# Nanobody design against a YdhG-like protein

The target is a YdhG-like domain-containing protein from the Terrabacteria group.

Target sequence: MFRYNADATAYIESRVSPQREICQALRELILGNFQHMVEEYKWRYPAYYYQRRRICLIGGFKHHANIELFYGAHLKDSKGQIAGLGKHTRHIKFTSLKEIDAPYLVDLVQQSITLSQTNPRR

Starting nanobody, numbered sequentially along the chain: QVQLVESGGGLVQAGGSLRLSCTASGRTSGIFLMAWFRQAPGKEREFLATVFFLSGKTYYMDSVKGRFTISRDKGKNTVYLQMDSLKPEDTAVYYCTANLVTSTKGIYWGQGTQVTVSS

This is the structural model for those sequences.
């Protein structure tokens, strides 16, 4: 079942193009492929929880959009697109809808869910 | 494999209208959005409009909002771009795209259709 959070919707709709459309695409991939994923609005961003565990968040900025992966440092990254220096949280940047690789992103989110079940403190 | 075919381009006077269509064929079950881009001579491709298949939401670049309308034919993998109040600045090759959940390619592009708006 597909469920939008109202504050997350207001956030996404207030972004400029193409970040708005990128964020909408990321949101639809996350909610459309993981039926028990819950969309919240946390830390001023759309945030995604699976069984009360935080998985990722998305954001739209002046020149790009991000998916922030709370388990990002610990994922098997088949395409090497995860970036950042965080001990745990890492990100992927997007500047266009054409950069969205859906199977790759869905795999990273699935791995994050699996890790959240074996490392509950995160 | 997905193939995208655009049609409806042509020559039109400023102030006129055109309707572009784009039909996806092949393994289309994984399409979750379709979009229109354009490329004017000497410029980079620019995003124009998109429709998301699950939610039905549409979005537009500010430069075309109110003049262009993207729509989707229910039950088909066809999208349209209705272009009204055309200006010479809209002259470009128009490309249809599709993003698929199942594709490692990320995005598929059509071959493009020329729109020429004369003053």
């Amino acid at each position: 079942m597909f469920r939008y959070n109202a504050d997350a919707t207001a956030y996404i709709e207030s972004r400029v193009s193409p970040q708005r459309e990128i964020c909408q695409a990321l949101r639809e991939l996350i909610l459309g492929n993981f039926q028990h994923m819950v969309e919240e609005y946390k830390w001023r961003y759309p945030a995604y929880y699976y069984q009360r565990r935080r998985i990722c968040l998305i954001g739209g900025f002046k020149h790009h959009a991000n998916i922030e992966l709370f388990y990002g440092a610990h994922l098997k990254d088949s395409k090497g697109q995860i970036a950042g220096l965080g001990k745990h949280t890492r990100h992927i940047k997007f500047t266009s809808l054409k950069e969205i690789d859906a199977p790759y992103l869905v795999d990273l989110v699935q791995q994050s869910i699996t890790l959240s079940q074996t490392n509950p403190r995160r | 494999q997905v193939q995208l075919v655009e049609s409806g381009g042509g020559l039109v006077q400023a102030g006129g209208s055109l309707r572009l269509s784009c039909t996806a064929s092949g393994r289309t079950s994984g399409i979750f959005l379709m979009a229109w881009f354009r490329q004017a001579p000497g410029k980079e491709r620019e995003f124009l409009a998109t429709v998301f298949f699950l939610s039905g939401k549409t979005y537009y670049m500010d430069s075309v909002k109110g003049r262009f309308t993207i729509s989707r034919d229910k039950g088909k993998n066809t999208v349209y771009l209705q272009m009204d109040s055309l200006k010479p600045e809209d002259t470009a090759v128009y490309y249809c795209t599709a993003n698929l959940v199942t594709s490692t390619k990320g995005i598929y592009w059509g071959q493009g259709t020329q729109v020429t708006v004369s003053s």

Nothing here is measured: all structures and effects on binding are computed predictions.

## 1. F32->I

F32->I, in the binder's CDR1, ranks far lower than the starting design. The original ring rests against target A25, L29 and A102, whereas the mutant cannot be placed reliably on the target. Isoleucine is also hydrophobic, so this nonpolar patch probably needs the size or flat shape of phenylalanine.

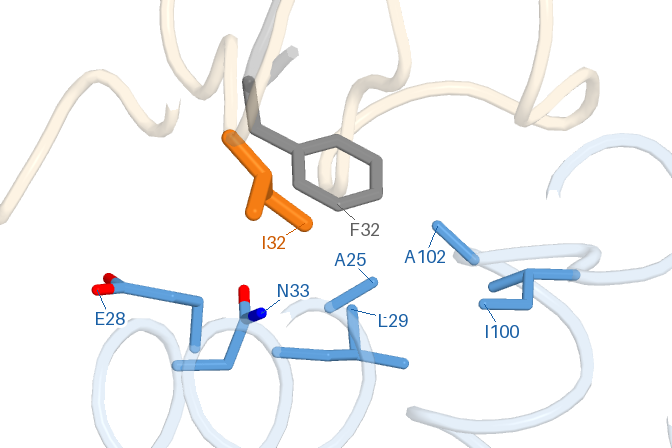
F32->I beside target A25, L29 and A102, with the old side chain gray, the new one orange and target residues blue. Dashes in these pictures mark polar contacts in a single prediction; the description keeps to bonds found in a majority of the models.

## 2. T50->N and Y59->F

These CDR2 changes are predicted to impair binding severely. Binder T50 lies against target E21 and L97, while binder Y59 hydrogen-bonds to target E13 and Q24. Phenylalanine lacks the hydroxyl for such bonds, and asparagine brings a polar amide toward a leucine. Either could explain why no dependable binding mode emerges.

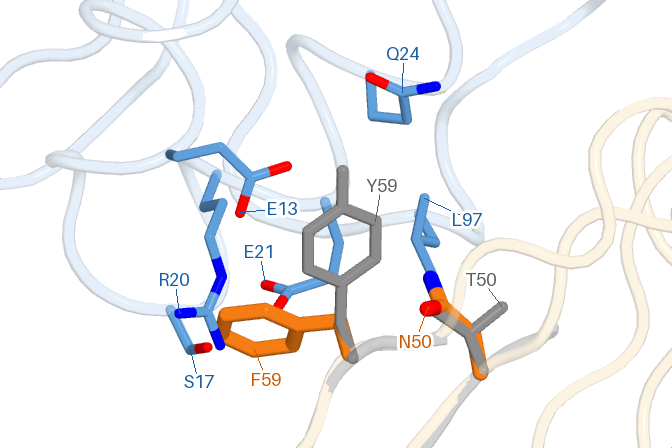
T50->N and Y59->F overlaid on the earlier pose, near target E13, E21, Q24 and L97.

## 3. Y59->E and T104->N

With Y59->E and the CDR3 change T104->N, computed binding goes down sharply and the pose becomes uncertain. Glutamate replaces a ring with a negative charge near target E13 and E21, making repulsion plausible. Binder T104 only grazes target D101 and P103, but its change may contribute.

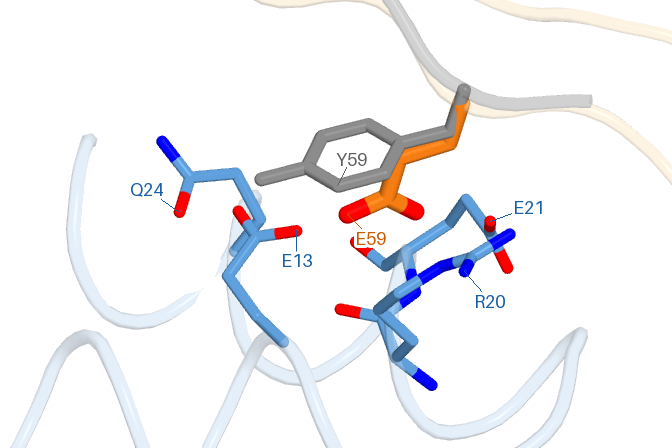
Y59->E overlaid on the earlier pose, near target E13, R20, E21 and Q24.

## 4. S55->N and T104->K

This mutant underperforms badly in silico. Binder S55, in CDR2, hydrogen-bonds to target E28. Asparagine can also donate a hydrogen bond, but its different reach may not suit the site. With a lysine added at the interface edge and no reliable pose, the cause remains open.

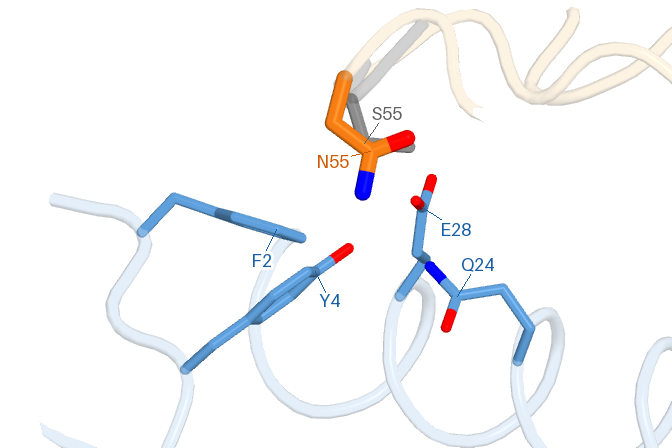
S55->N overlaid on the earlier pose, near target Y4, Q24 and E28.

## 5. N99->T

The CDR3 change N99->T is predicted to be strongly deleterious. Binder N99 only brushes target L97 and I100, so its contacts do not explain why the mutant loses a well-defined pose. Asparagine may instead help to shape the loop.

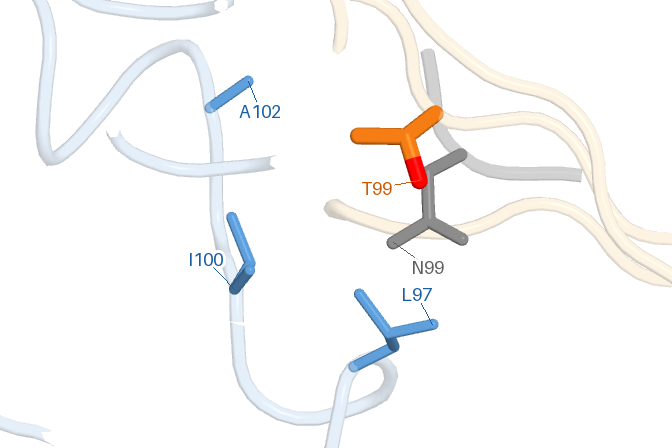
N99->T with target L97, I100 and A102.

## 6. S55->G

S55->G ranks far below the running best, still the starting design. Glycine removes the hydroxyl that bonds to target E28, offers no replacement contact and makes the backbone more flexible. Together these effects may account for the uncertain docking.

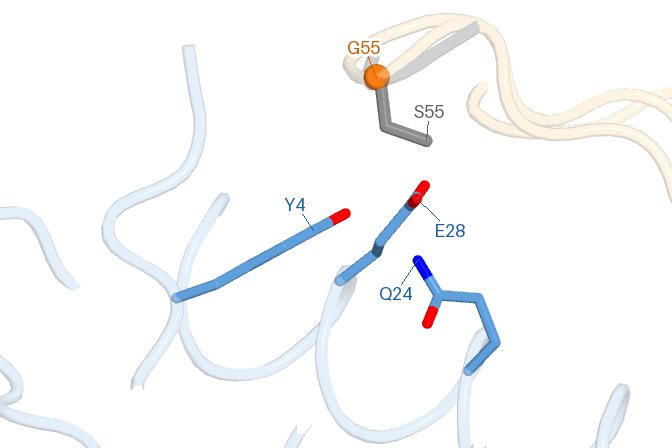
S55->G with target Y4, Q24 and E28.

## 7. G56->N

G56->N, in CDR2, outperforms the running best in silico and is carried forward. Neither residue makes a lasting contact with the target, so the gain has no direct explanation at the interface. An effect on loop conformation is possible.

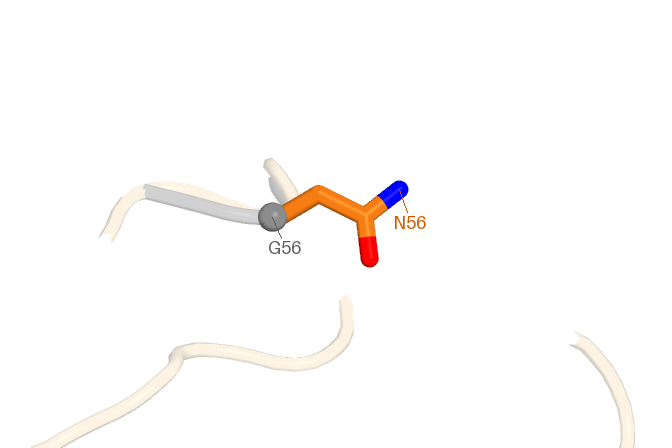
G56->N, with no target residue close enough to be drawn.

## 8. S29->F and S103->G

Computed binding goes up with S29->F in CDR1 and S103->G in CDR3, and both join G56->N in the running best. Binder position 29 has no persistent target contact before or after, and binder position 103 still only skims target P103. The contacts neither explain the gain nor show which change supplies it.

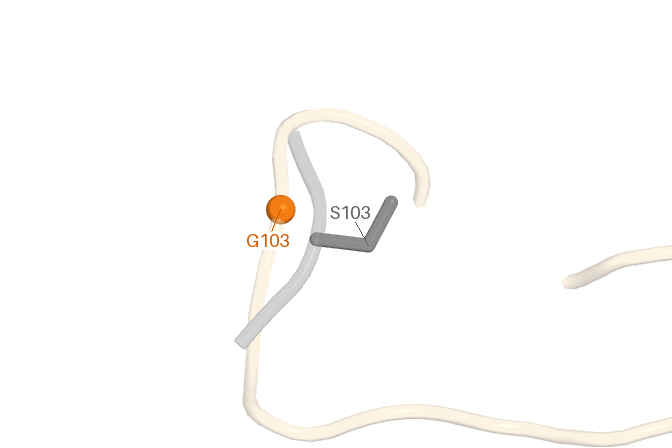
S103->G, with no target residue near enough to be drawn.

## 9. F32->Y and F53->G

This pair is predicted to impair binding greatly. Tyrosine keeps the ring at binder position 32 but adds a hydroxyl, which may be unwelcome among target A25, L29 and A102. Binder F53 makes only slight contact with target E28, yet its ring could support CDR2. The mutant has no trustworthy pose, and either change may be responsible.

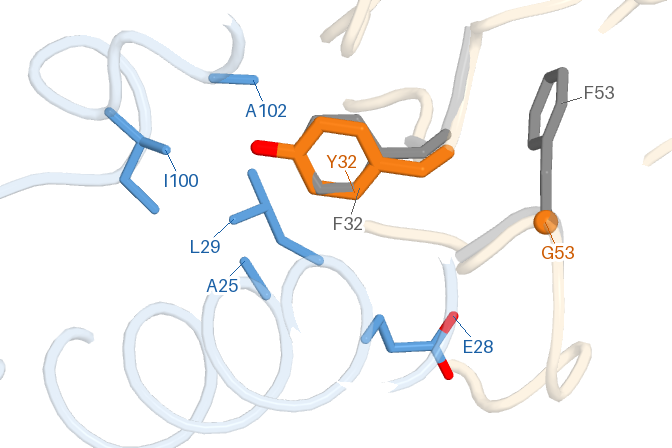
F32->Y and F53->G with target A25, E28, L29 and A102.

## 10. F32->G and I107->A

F32->G with I107->A ranks much lower than the running best. Glycine strips the ring from the patch around target L29, while alanine shortens a CDR3 side chain that leans on target K98. Losing nonpolar surface in both places plausibly explains the unsettled pose.

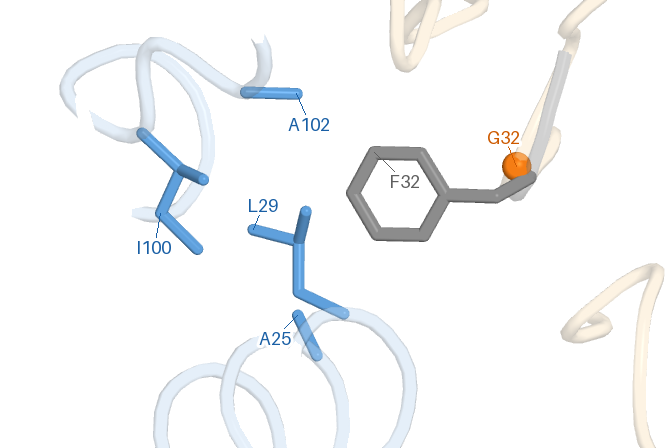
F32->G with target A25, L29, I100 and A102.

## 11. T50->H and G106->L

These changes are predicted to be highly deleterious. Histidine is bulkier than the threonine that fits against target E21 and L97. Leucine adds a side chain where CDR3 passes lightly over target I100 through P103. Crowding at either site is conceivable, but the modelled complex is too uncertain to confirm it.

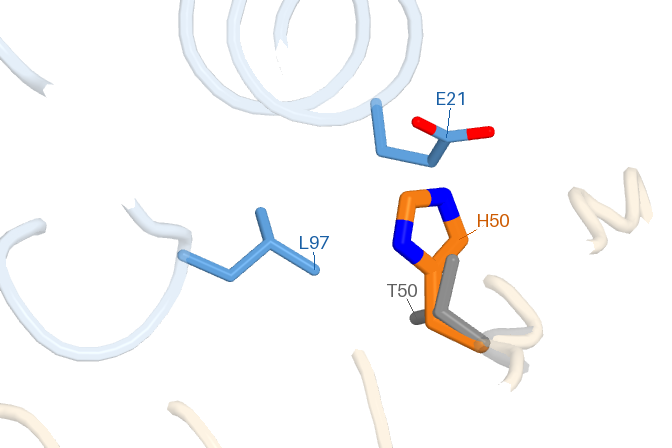
T50->H overlaid on the earlier pose, near target E21 and L97.

## 12. L54->I and S55->I

L54->I with S55->I is predicted to improve binding, and both enter the running best. Binder position 54 stays peripheral, brushing target Y4 and E28 instead of E28 and G32. Position 55 trades its hydrogen bond to target E28 for packing against target Y4 and Q24. That bond is therefore dispensable here, perhaps because isoleucine, unlike glycine or asparagine, offers substantial nonpolar surface in return.

The wider interface also shifts. Binder F32 gains target E28 but loses A102, and framework residues F37 and F47 gain target K98 and P18, respectively. Binder T50 loses target L97, and binder K57 loses target Y4. Neither change can be credited alone.

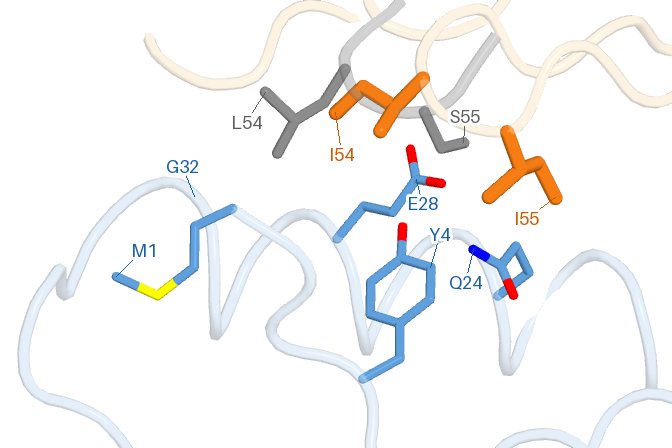
L54->I and S55->I with target Y4, Q24, E28 and G32.

## 13. K57->Y and I107->V

Computed binding falls steeply with K57->Y and I107->V. Tyrosine cannot keep the salt bridge from binder K57 to target E13, and valine offers one carbon fewer to target K98. The lost charge is a likely reason for the ill-defined pose, though its effect is not isolated.

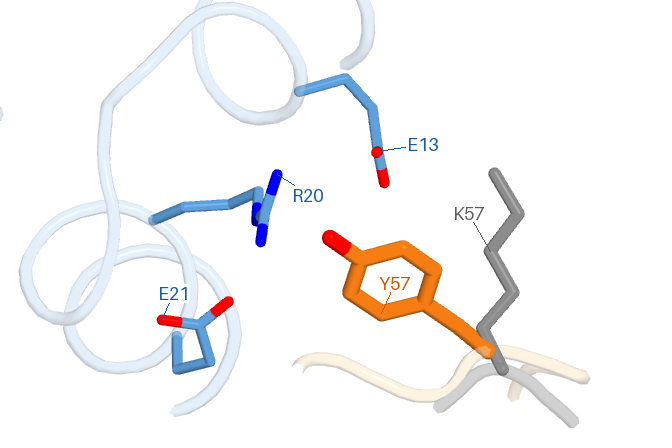
K57->Y overlaid on the earlier pose, near target E13, R20 and E21.

## 14. F52->V and I55->V

This double mutant underperforms the running best by a wide margin in silico. Binder F52 spans target E21, Q24, A25 and E28 along a helix, and binder I55 meets target Y4 and Q24. Two smaller valines probably cover too little of this surface, and no convincing arrangement is found.

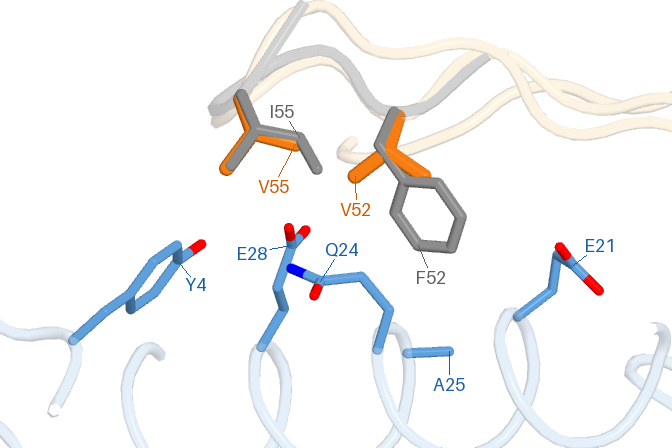
F52->V and I55->V overlaid on the earlier pose, near target Y4, E21, Q24, A25 and E28.

## 15. T104->S

T104->S is predicted to be essentially neutral and is not retained. Both residues make only glancing contact with target P103, which suggests that threonine's methyl group contributes little at this edge.

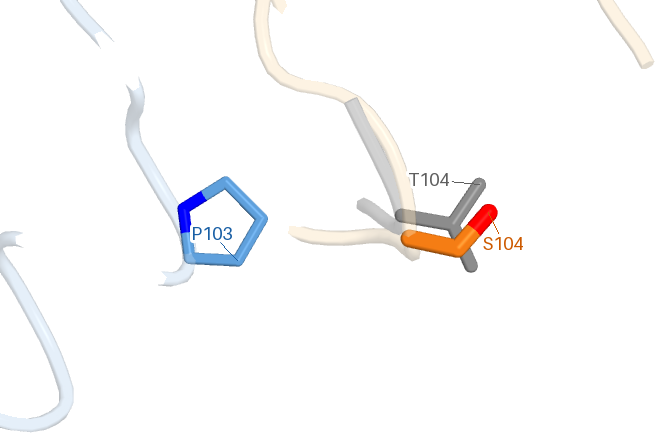
T104->S beside target P103.

## 16. Y59->N

Y59->N ranks far lower, leaving the running best unchanged. Binder Y59 now hydrogen-bonds to target E13 and lies against E13, R20 and E21. Asparagine is probably too short to supply both the bond and the packing, and the mutant has no secure pose. This single change supports the importance of tyrosine hinted at by mutants 2 and 3.

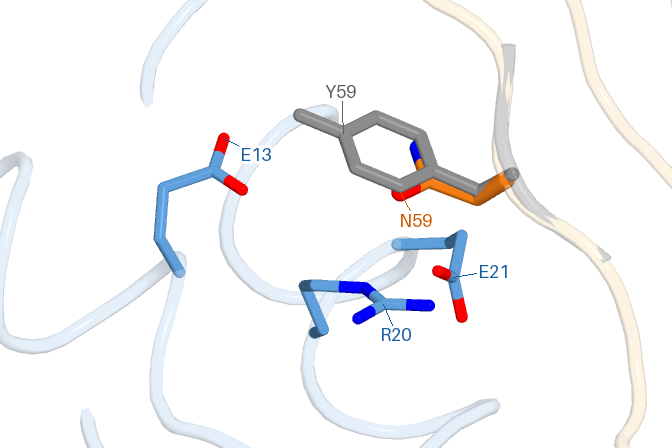
Y59->N overlaid on the earlier pose, near target E13, R20 and E21.

## What the target wants from a binder

The best design is mutant 12, which carries S29->F, L54->I, S55->I, G56->N and S103->G. It ranks far higher than the start and has a confidently predicted interface.

Final sequence: QVQLVESGGGLVQAGGSLRLSCTASGRTFGIFLMAWFRQAPGKEREFLATVFFIINKTYYMDSVKGRFTISRDKGKNTVYLQMDSLKPEDTAVYYCTANLVTGTKGIYWGQGTQVTVSS

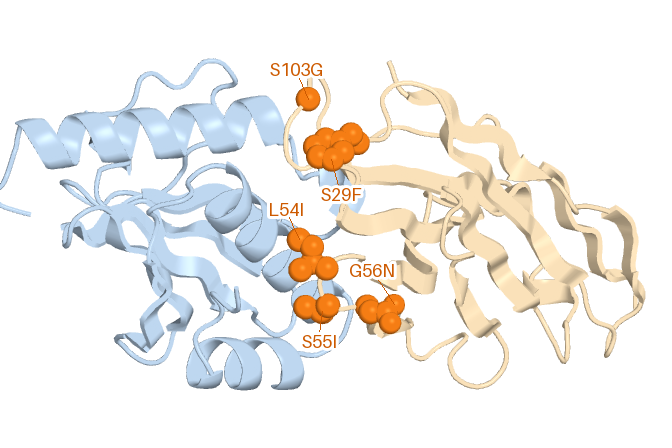
The final complex, with the target pale blue, the binder pale orange and side chains that differ from the start as orange spheres.

The predictions favor broad aromatic cover of the target helix from E21 to L29, supplied by binder F32 and F52. Beside these rings, nonpolar I55 meets target Y4 and Q24, and compact T50 meets target E21. Target E13 is served by a positive charge at binder position 57 and a tyrosine hydroxyl at 59. Single changes support F32 and Y59, while the evidence for T50, F52, I55 and K57 comes from pairs.

Hydrophobic binder residues extend the modelled interface: F37, I107 and W109 against target K98, F47 against target P18, E21 and L97, and M61 against target S17 and P18. Backbone hydrogen bonds link binder Y60 to target S17 and binder V101 to target N33.

The predictions argue against shrinking the central rings, leaving position 55 without a side chain, or placing a negative charge near target E13 and E21. They also favor keeping binder N99, despite its slight contact. The gains from G56->N and the S29->F and S103->G pair suggest that loop positions making little or no target contact are worth exploring.